The starting design is a minibinder of 66 residues, a compact helical protein set against the methylated-DNA–protein-cysteine methyltransferase, a repair enzyme that takes alkyl groups off damaged DNA and onto one of its own cysteines.

Target sequence: MFAEMNSPIGKIRIYACDKGIIRICIGQTPPLKISYAPSSSRAKTLLEGALKELSEYFAGERCEFTVPVNPQGTDFELKVWNAVKRIPYGETRTYKDIAAEIGSPRAFRAVGNALSRNPVPILIPCHRVVRSNGKLGGYTAGIKVKKYLLELEEKYKEKCKKRGTR
Starting design: QNEERSEEERIMKLIELQNMIRYYRNELEEYEQDPDLDEDDKEFVAELRKFLRKAIEAYRALAAQQ

Predicted starting complex, target first:
């Protein structure tokens, strides 16, 4: 089951199951026949919540997401994506920081591979992971989208601190 | 049934490979525009090129199936 929205970064398609958001596609979208999960009334409710929260995020009105995610991946990928979810709005971490956090400090290249496979961008905020040498690193939806998201968060981060986290 | 499910899995994998290709291409572009790469960076670039080549080959092989 999926929903769609337009955004400053292009068309976004959001897929959910009854446990959470399972995939976000930015720009190019899968054929309509691809569902990733069965439809349900609970998945529909989660999609409506995700649409609302993403709209607020792009308007600079939301700094934290409450809608649950349910990504599929290897144990290593899940560790990486969970560490990435802990990066606060308007902050960045390096690939090396993530590798150290998950107990594999020399695995920063494998961290990059896990980020290249992030099924739920934005809600799993891999755009907040950058290289220690000043380079941005990759992004599944392209470098222009990564720059946009980082600039959006920089613009509104002081507003988020004054309001407290949501 | 099995053929339709197999085709859906093929399409899902193609989408995943496209995302990986885009990720690696974007990272390579940053390094290729830098005239001052050290030897560690050059080794990393070589690895990125290898990952990109393998992802493109996997994409092309999978896209050629019916």

Most of its interface came from helix 1, which ran along the target from a greasy patch at one end to a basic, glycine-rich loop at the other. Near the start of the helix, the binder's I11, M12 and I15 lay against the target's P30, P31, I34 and Y36. In the middle, binder M20 and Y23 covered S116 and its neighbors, with Y23 also hydrogen-bonded to Y95, while Y24 hydrogen-bonded to N113. Further along, binder E27 paired with R131, and E30 bonded to the backbone of L136 and G137. The loop residue D34 paired with K135. Helix 2 added less: F44 lay against R109 and R131, and E47 formed a salt bridge with R109. These structures and the effects on binding come from a prediction model, not from measurement, and real binding may differ.

The first design carried I15L+M20W, both on helix 1. Predicted binding was greatly reduced, and the parent sequence stayed as it was. I15 had touched the target's P30, and M20 had rested on S116 and R117. The model could not place the altered binder reliably, so there are no new contacts to read. One possible reason is that the bulky indole of tryptophan did not fit where the slimmer methionine had been.

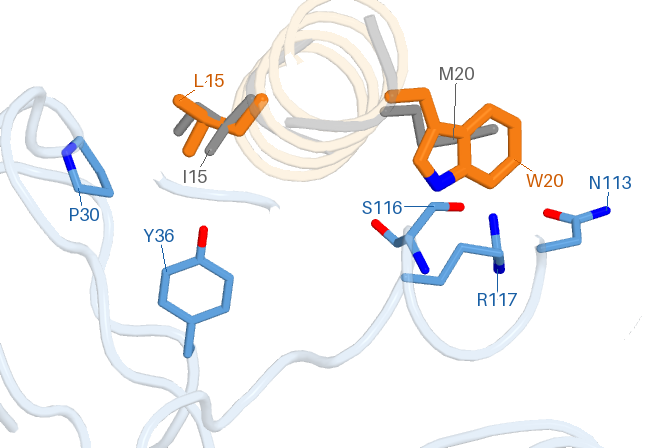
M20W and I15L laid onto the earlier design's pose, with the old side chains in gray, the new ones in orange and target residues including P30, S116 and R117 in blue. Only one of the repeated predictions is pictured each time, with dashes for its possible hydrogen bonds; the text goes by what most predictions agree on, which may be fewer bonds.

The second design combined I11F, near the start of helix 1, with E30D, near its end. Computed binding went down. F11 kept the contacts of I11 with P31 and I34. D30 still bonded to the backbone of G137 and gained a salt bridge with R131, but lost L136 and K135. Meanwhile E27 gave up its own salt bridge with R131, and Y31 its hydrogen bond to N133. Aspartate is one carbon shorter than glutamate, which may explain the loss of reach at position 30.

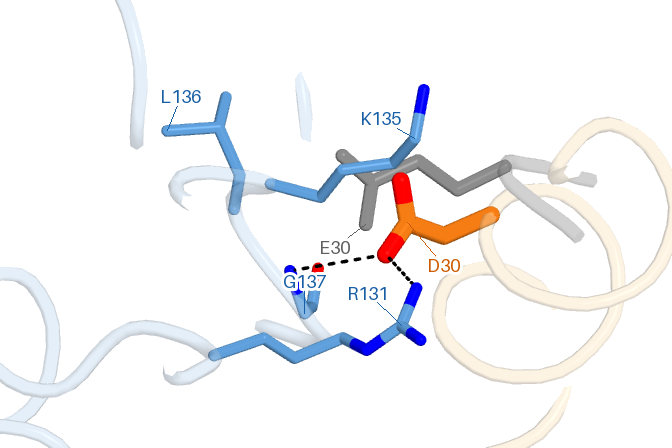
E30D beside the target's R131, K135, L136 and G137.

Next came L48I+F51K, both on helix 2. Predicted affinity rose, and the two mutations were carried forward. Neither L48 nor its replacement touched the target in any lasting way. F51 had made no steady contact either, whereas K51 formed a hydrogen bond to the target's N113. A polar side chain plausibly suits that asparagine better than a phenylalanine ring with nothing to cover. M12 also picked up P30 and R23. The shares of the two mutations cannot be separated.

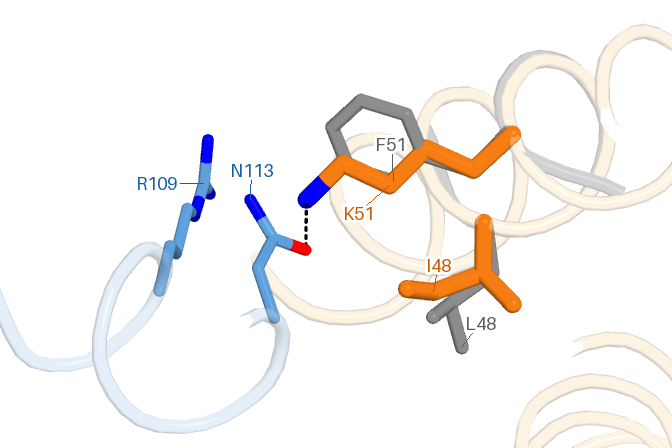
F51K and L48I near the target's R109 and N113.

Y24S+K51L then changed two residues that both reached N113, one from each helix. The pair was strongly disfavored by the calculation. Y24 had bonded to N113 and lain against S116; S24 kept no steady contact. L51 still touched N113 but could not hydrogen-bond to it. The likely reason is that the design lost both aromatic surface and polar partners at the same spot. A new salt bridge between the binder's D41 and the target's R131 did not make up for this. The parent kept Y24 and K51.

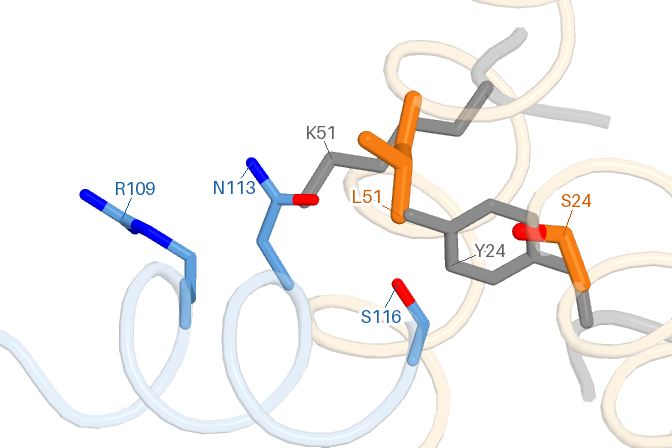
K51L and Y24S around the target's N113, S116 and R109.

The following design made Y24W+E27D, two changes within a single turn of helix 1. Predicted binding was improved, and both entered the parent sequence. W24 gave up the tyrosine's hydrogen bond to N113 but spread over G112, N113 and S116. D27 kept the salt bridge with R131 and the contact with G137. The broader aromatic surface of tryptophan may account for the gain, though the shorter acid came with it and could have contributed.

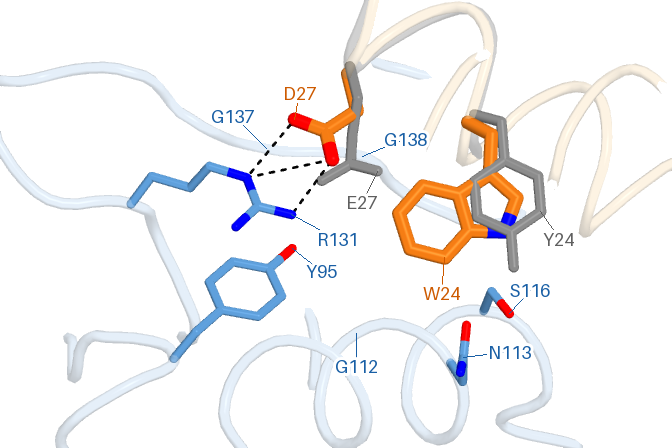
Y24W and E27D, with the target's G112, N113, S116, R131 and G137 among the residues shown.

D27E+E30A was tried on that new parent. Predicted affinity fell sharply. E27 turned to Y95 and the backbone of G138, leaving R131 without its salt bridge. A30 lost everything E30 had held: K135, L136 and the backbone bonds to L136 and G137. Alanine has neither the length nor the charge to replace them, which probably mattered, although the change at position 27 may also have contributed. M12 and M20 lost contacts as well.

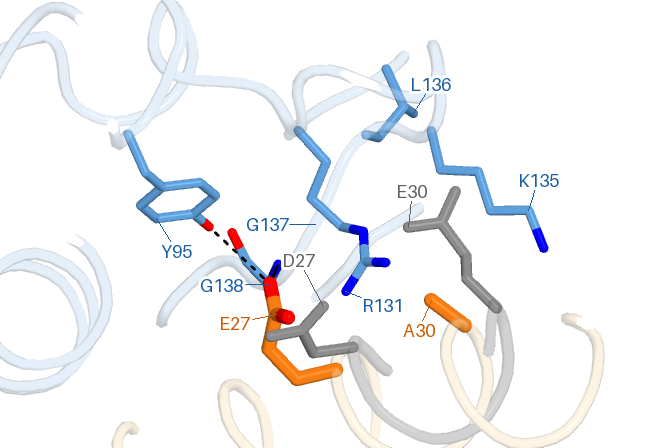
D27E and E30A facing the target's R131, K135, L136, G137 and neighboring residues.

D27K+D40W put a positive charge on helix 1 and a large aromatic near the start of helix 2. Computed binding went down by a wide margin, with no dependable placement of the binder. D27 had paired with R131, so a lysine there would put like charges together, a probable reason for the result. D40 had made only a marginal contact with R109, and what W40 did cannot be told.

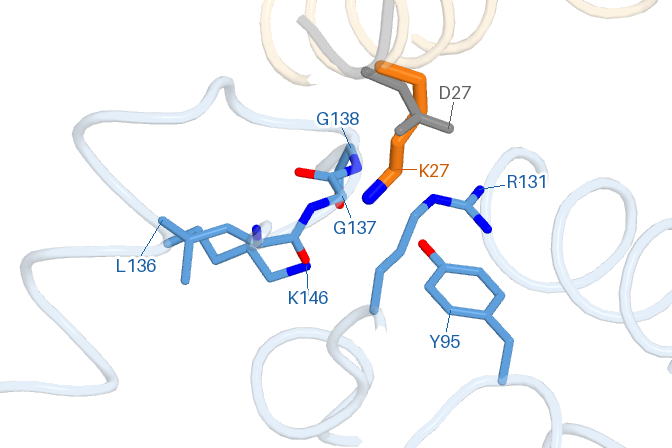
D27K laid onto the earlier design's pose, near the target's R131, K146, G137 and Y95.

E8D+M20Q altered the first contact on helix 1 and one at its middle. Predicted binding was reduced. E8 had rested on I34; D8 moved to L32 and K33 and bonded to the backbone of K33. Q20 still touched S116 but lost R117, and E16 exchanged its salt bridge with R117 for one with R23. Replacing greasy methionine with polar glutamine may have weakened the middle of the helix, but the contacts at both ends of the change shifted, so the cause stays open.

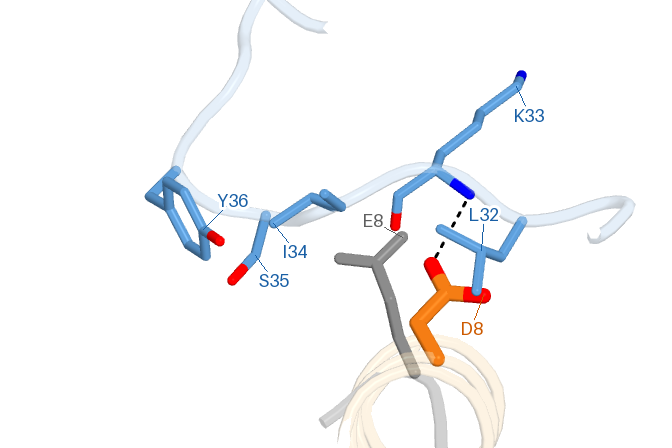
E8D beside the target's L32, K33, I34, S35 and Y36.

D27Y+E47W placed one aromatic on each helix. Predicted binding was essentially unchanged, so the parent sequence was kept. Y27 lost the salt bridge with R131 but lay against R131, Y95, G137 and G138, while E30 took over the pairing with R131. W47 gave up the salt bridge with R109 for slight contacts there and at N113, and D34 let go of K135. Aromatic contact may have offset the lost charge pairs.

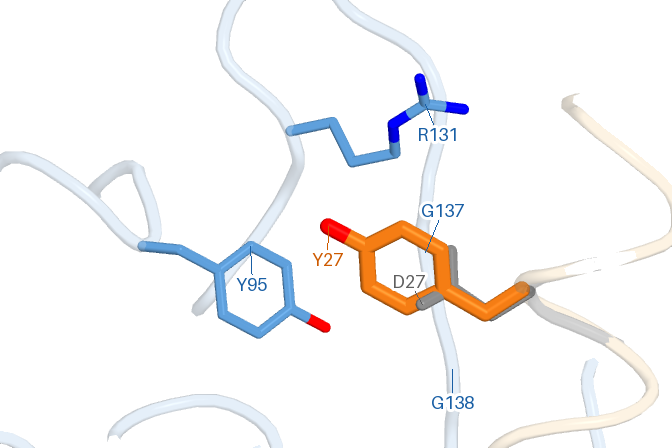
D27Y among the target's Y95, R131, G137 and G138.

E43F+K51M, both on helix 2, came next. Computed binding went down. F43 reached F108, a residue the parent had not used, and F44 moved there too, abandoning R109 and R131. M51 touched R109 and N113 but lost the hydrogen bond that K51 had made to N113. A side chain that cannot hydrogen-bond to the asparagine is one plausible weakness, and the displaced F44 is another.

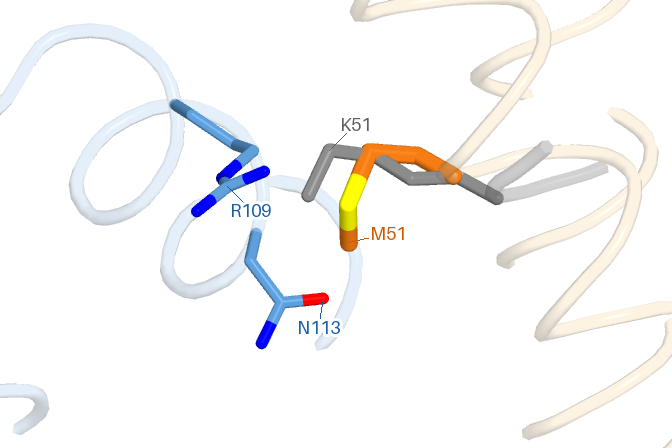
K51M next to the target's R109 and N113.

I11M+E30R changed the two ends of helix 1. Predicted affinity dropped steeply. M11 kept P31 but lost I34. R30 still lay along K135, but the bonds to the backbone of L136 and G137 were gone, and its positive charge now sat close to the target's K147. Repulsion between like charges is the likely reason, with the weaker contact at position 11 as a possible addition.

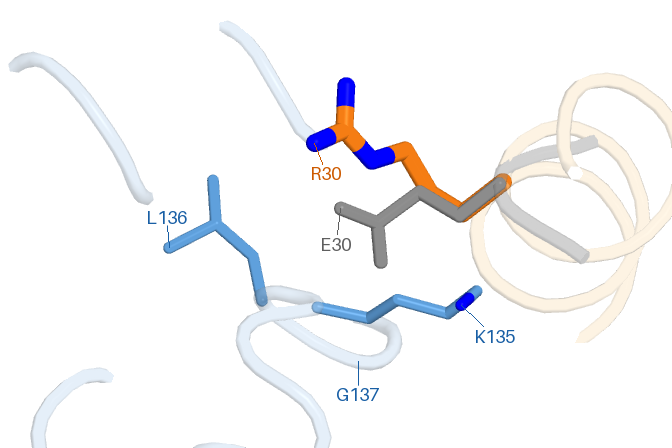
E30R near the target's K135, L136 and G137.

I15V+E30D shortened a side chain at each of two helix 1 positions. The calculation disfavored the pair. V15 lost P30 and only grazed C25, and I11 let go of P31. D30 kept K135 but not L136 or the backbone bonds. Both new side chains are shorter than those they replaced, so lost reach could explain the drop at either end.

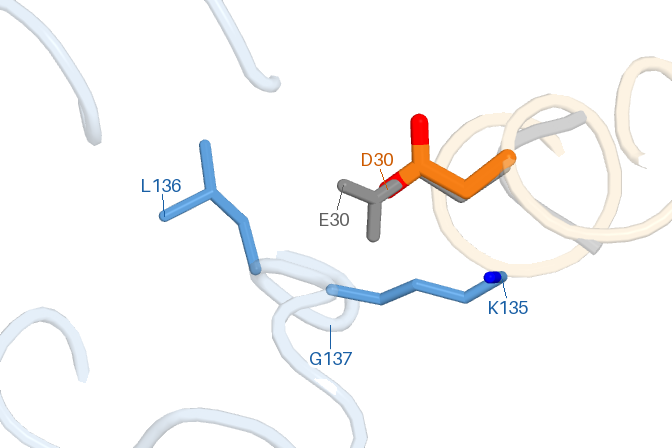
E30D beside the target's K135, L136 and G137.

Y23F+E30D removed a hydroxyl from the middle of helix 1 and shortened the acid near its end. Predicted binding was greatly reduced. F23 kept the company of L115, S116, G138 and Y139 but lost the hydrogen bond to Y95. D30 held on to the backbone of G137 and lost L136. The missing hydroxyl probably contributed, but the design does not isolate it, and M12 also lost P30 and I34.

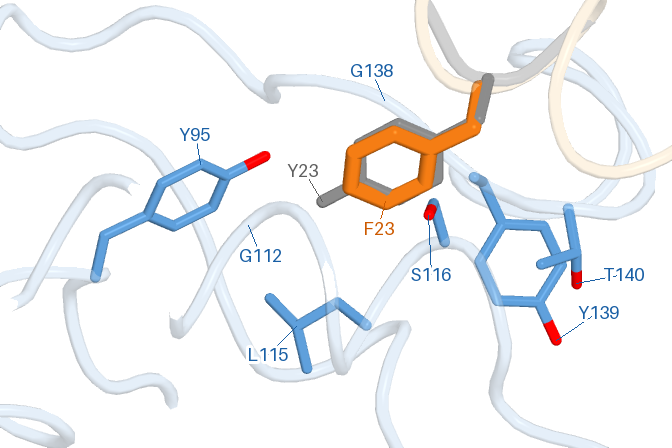
Y23F with the target's Y95, L115, S116, Y139 and T140 among the residues shown.

R22Y+D40T touched helix 1 at its middle and helix 2 near its start. Computed binding fell heavily. R22 had hydrogen-bonded to the backbone of T140 and lain over A141 and G142; Y22 kept only a contact with T140. T40 lost the faint touch on R109. Tyrosine lacks the long, charged arm of arginine, which may be why it could not hold the same stretch of loop. E8, M12 and Q18 lost contacts too.

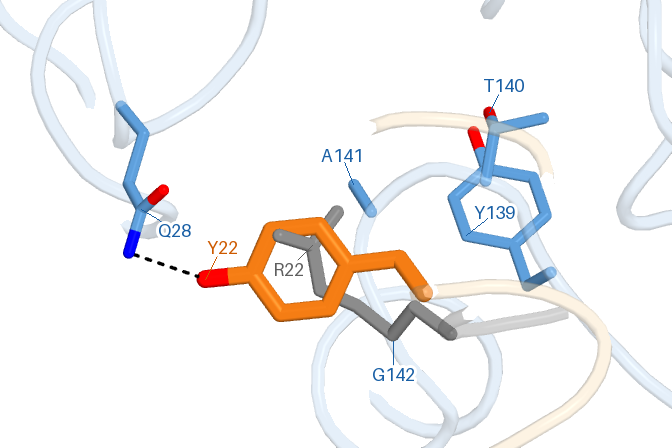
R22Y against the target's Q28, Y139, T140, A141 and G142.

Y23F+F44Y took a hydroxyl from one aromatic and gave one to another. Predicted binding was reduced. F23 again kept its surface contacts and lost the hydrogen bond to Y95. Y44 stayed on R109 and R131 and gained a hydrogen bond to R131. That new bond did not compensate, which suggests that the polar link to Y95 mattered more, unless Y44 brought a cost the contacts do not show.

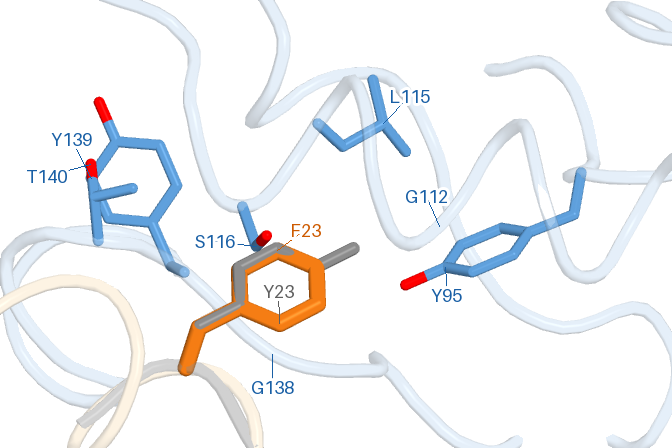
Y23F around the target's Y95, L115, S116, G138 and Y139.

Y23V+E43W exchanged the central tyrosine of helix 1 for a small aliphatic residue and placed an indole on helix 2. Predicted affinity fell by a large amount, and the binder settled in a different pose. V23 merely brushed T140, A141 and G142, while W43 lay on R109 and N113. Valine offers neither the ring nor the hydroxyl of tyrosine, a likely reason the original arrangement was not kept.

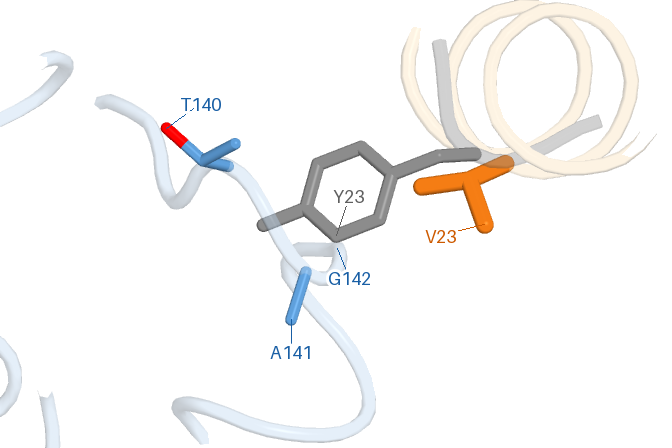
Y23V near the target's T140, A141 and G142, with the old binder laid onto the new pose.

Q18N+Y23R altered two neighboring turns of helix 1. The calculation disfavored the pair strongly and gave no trustworthy placement. Q18 had been hydrogen-bonded to the target's Q28, and Y23 had bonded to Y95 while covering L115, S116, G138 and Y139. A charged, flexible arginine is a poor stand-in for an aromatic ring on such a surface, which may be the main problem; the part played by N18 is unknown.

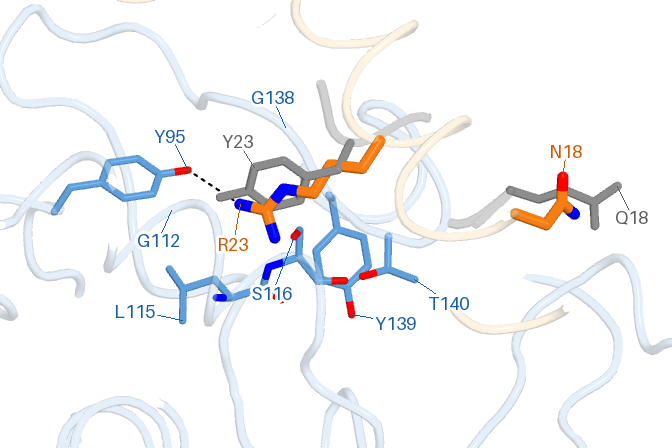
Y23R and Q18N, with target residues including Y95, L115, S116 and Y139.

Q18A+N26G trimmed two side chains on helix 1. Predicted binding was improved, and both mutations were carried forward. A18 lost the hydrogen bond to Q28, and G26 only skimmed I143, where N26 had rested. Other residues filled in: R22 bonded to Q28, Y23 reached T140, and E30 touched I143. Smaller side chains may have let these neighbors settle closer, but the contacts alone do not prove it, and W24 lost N113.

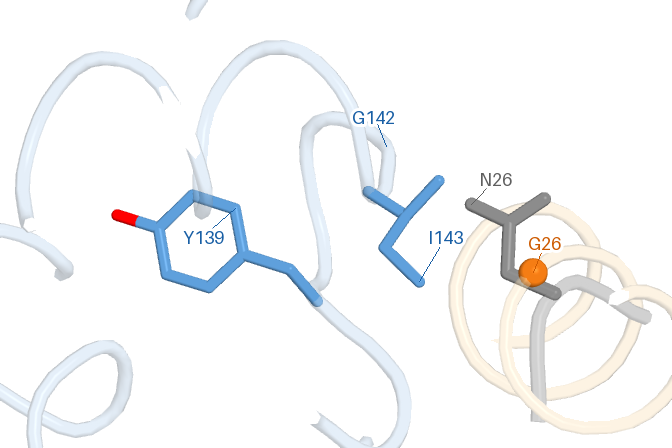
N26G beside the target's Y139, G142 and I143.

E8Q+E30K removed a negative charge from each end of helix 1. Predicted binding was greatly reduced. Q8 stayed on I34 much as E8 had. K30 kept K135 but lost L136, I143 and the backbone bonds to L136 and G137, and it sat near the like-charged K147. Repulsion in this basic region is the probable reason. R22 also lost its bond to Q28, and M12 let go of P30 and Y36.

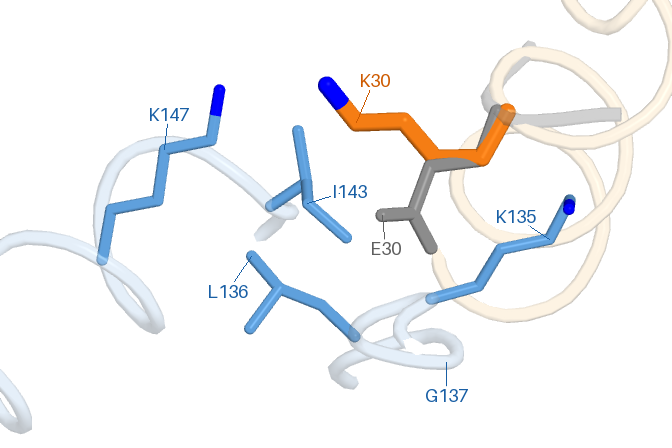
E30K near the target's K135, L136, G137, I143 and K147.

The best design overall was therefore the parent sequence carrying L48I, F51K, Y24W, E27D, Q18A and N26G. Its predicted binding was far better than that of the starting design, and the model placed its interface with confidence.

Final design: QNEERSEEERIMKLIELANMIRYWRGDLEEYEQDPDLDEDDKEFVAEIRKKLRKAIEAYRALAAQQ

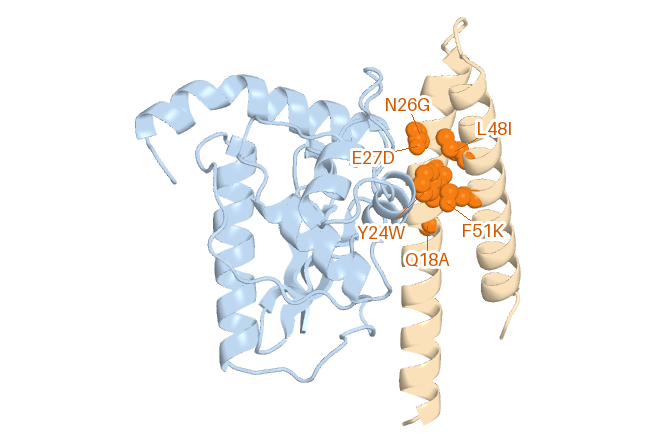
The whole final complex, with the target in pale blue, the binder in pale orange and the side chains that differ from the start as orange spheres.

The predictions favor a binder whose first helix does most of the work. Because every design paired two mutations, these lessons describe patterns, not isolated effects.

Position 23 wants a tyrosine: its ring covers L115, S116, G138 and Y139 while its hydroxyl reaches Y95. Phenylalanine, valine and arginine all came with reduced predicted binding. Position 30 wants a glutamate, long enough to bond to the backbone of L136 and G137. Aspartate, alanine, arginine and lysine all accompanied losses, the last two adding positive charge near K147. Position 27 suits an acid facing R131. Aspartate is in the best design, and tyrosine was tolerated alongside E47W, but lysine came with a large predicted loss.

Position 24 favors a broad aromatic over G112 and S116, and serine fared badly there. Position 51 favors lysine, which can hydrogen-bond to N113; leucine and methionine touched the same residue without that bond, in designs that lost ground. Arginine at position 22 is worth keeping for the T140 backbone and, in the best design, Q28. At the start of the helix, isoleucine at 11 and 15 and methionine at 12 suit the patch formed by P30, P31 and I34, and none of the replacements tried at 11 or 15 came with a gain. Methionine at 20 likewise outlasted tryptophan and glutamine.

Not every contact needs defending. Positions 18 and 26 did better in the predictions with small residues, even at the cost of a hydrogen bond. What to avoid is positive charge facing R131, K135 and K147, shortened side chains where reach matters, and the loss of the central tyrosine.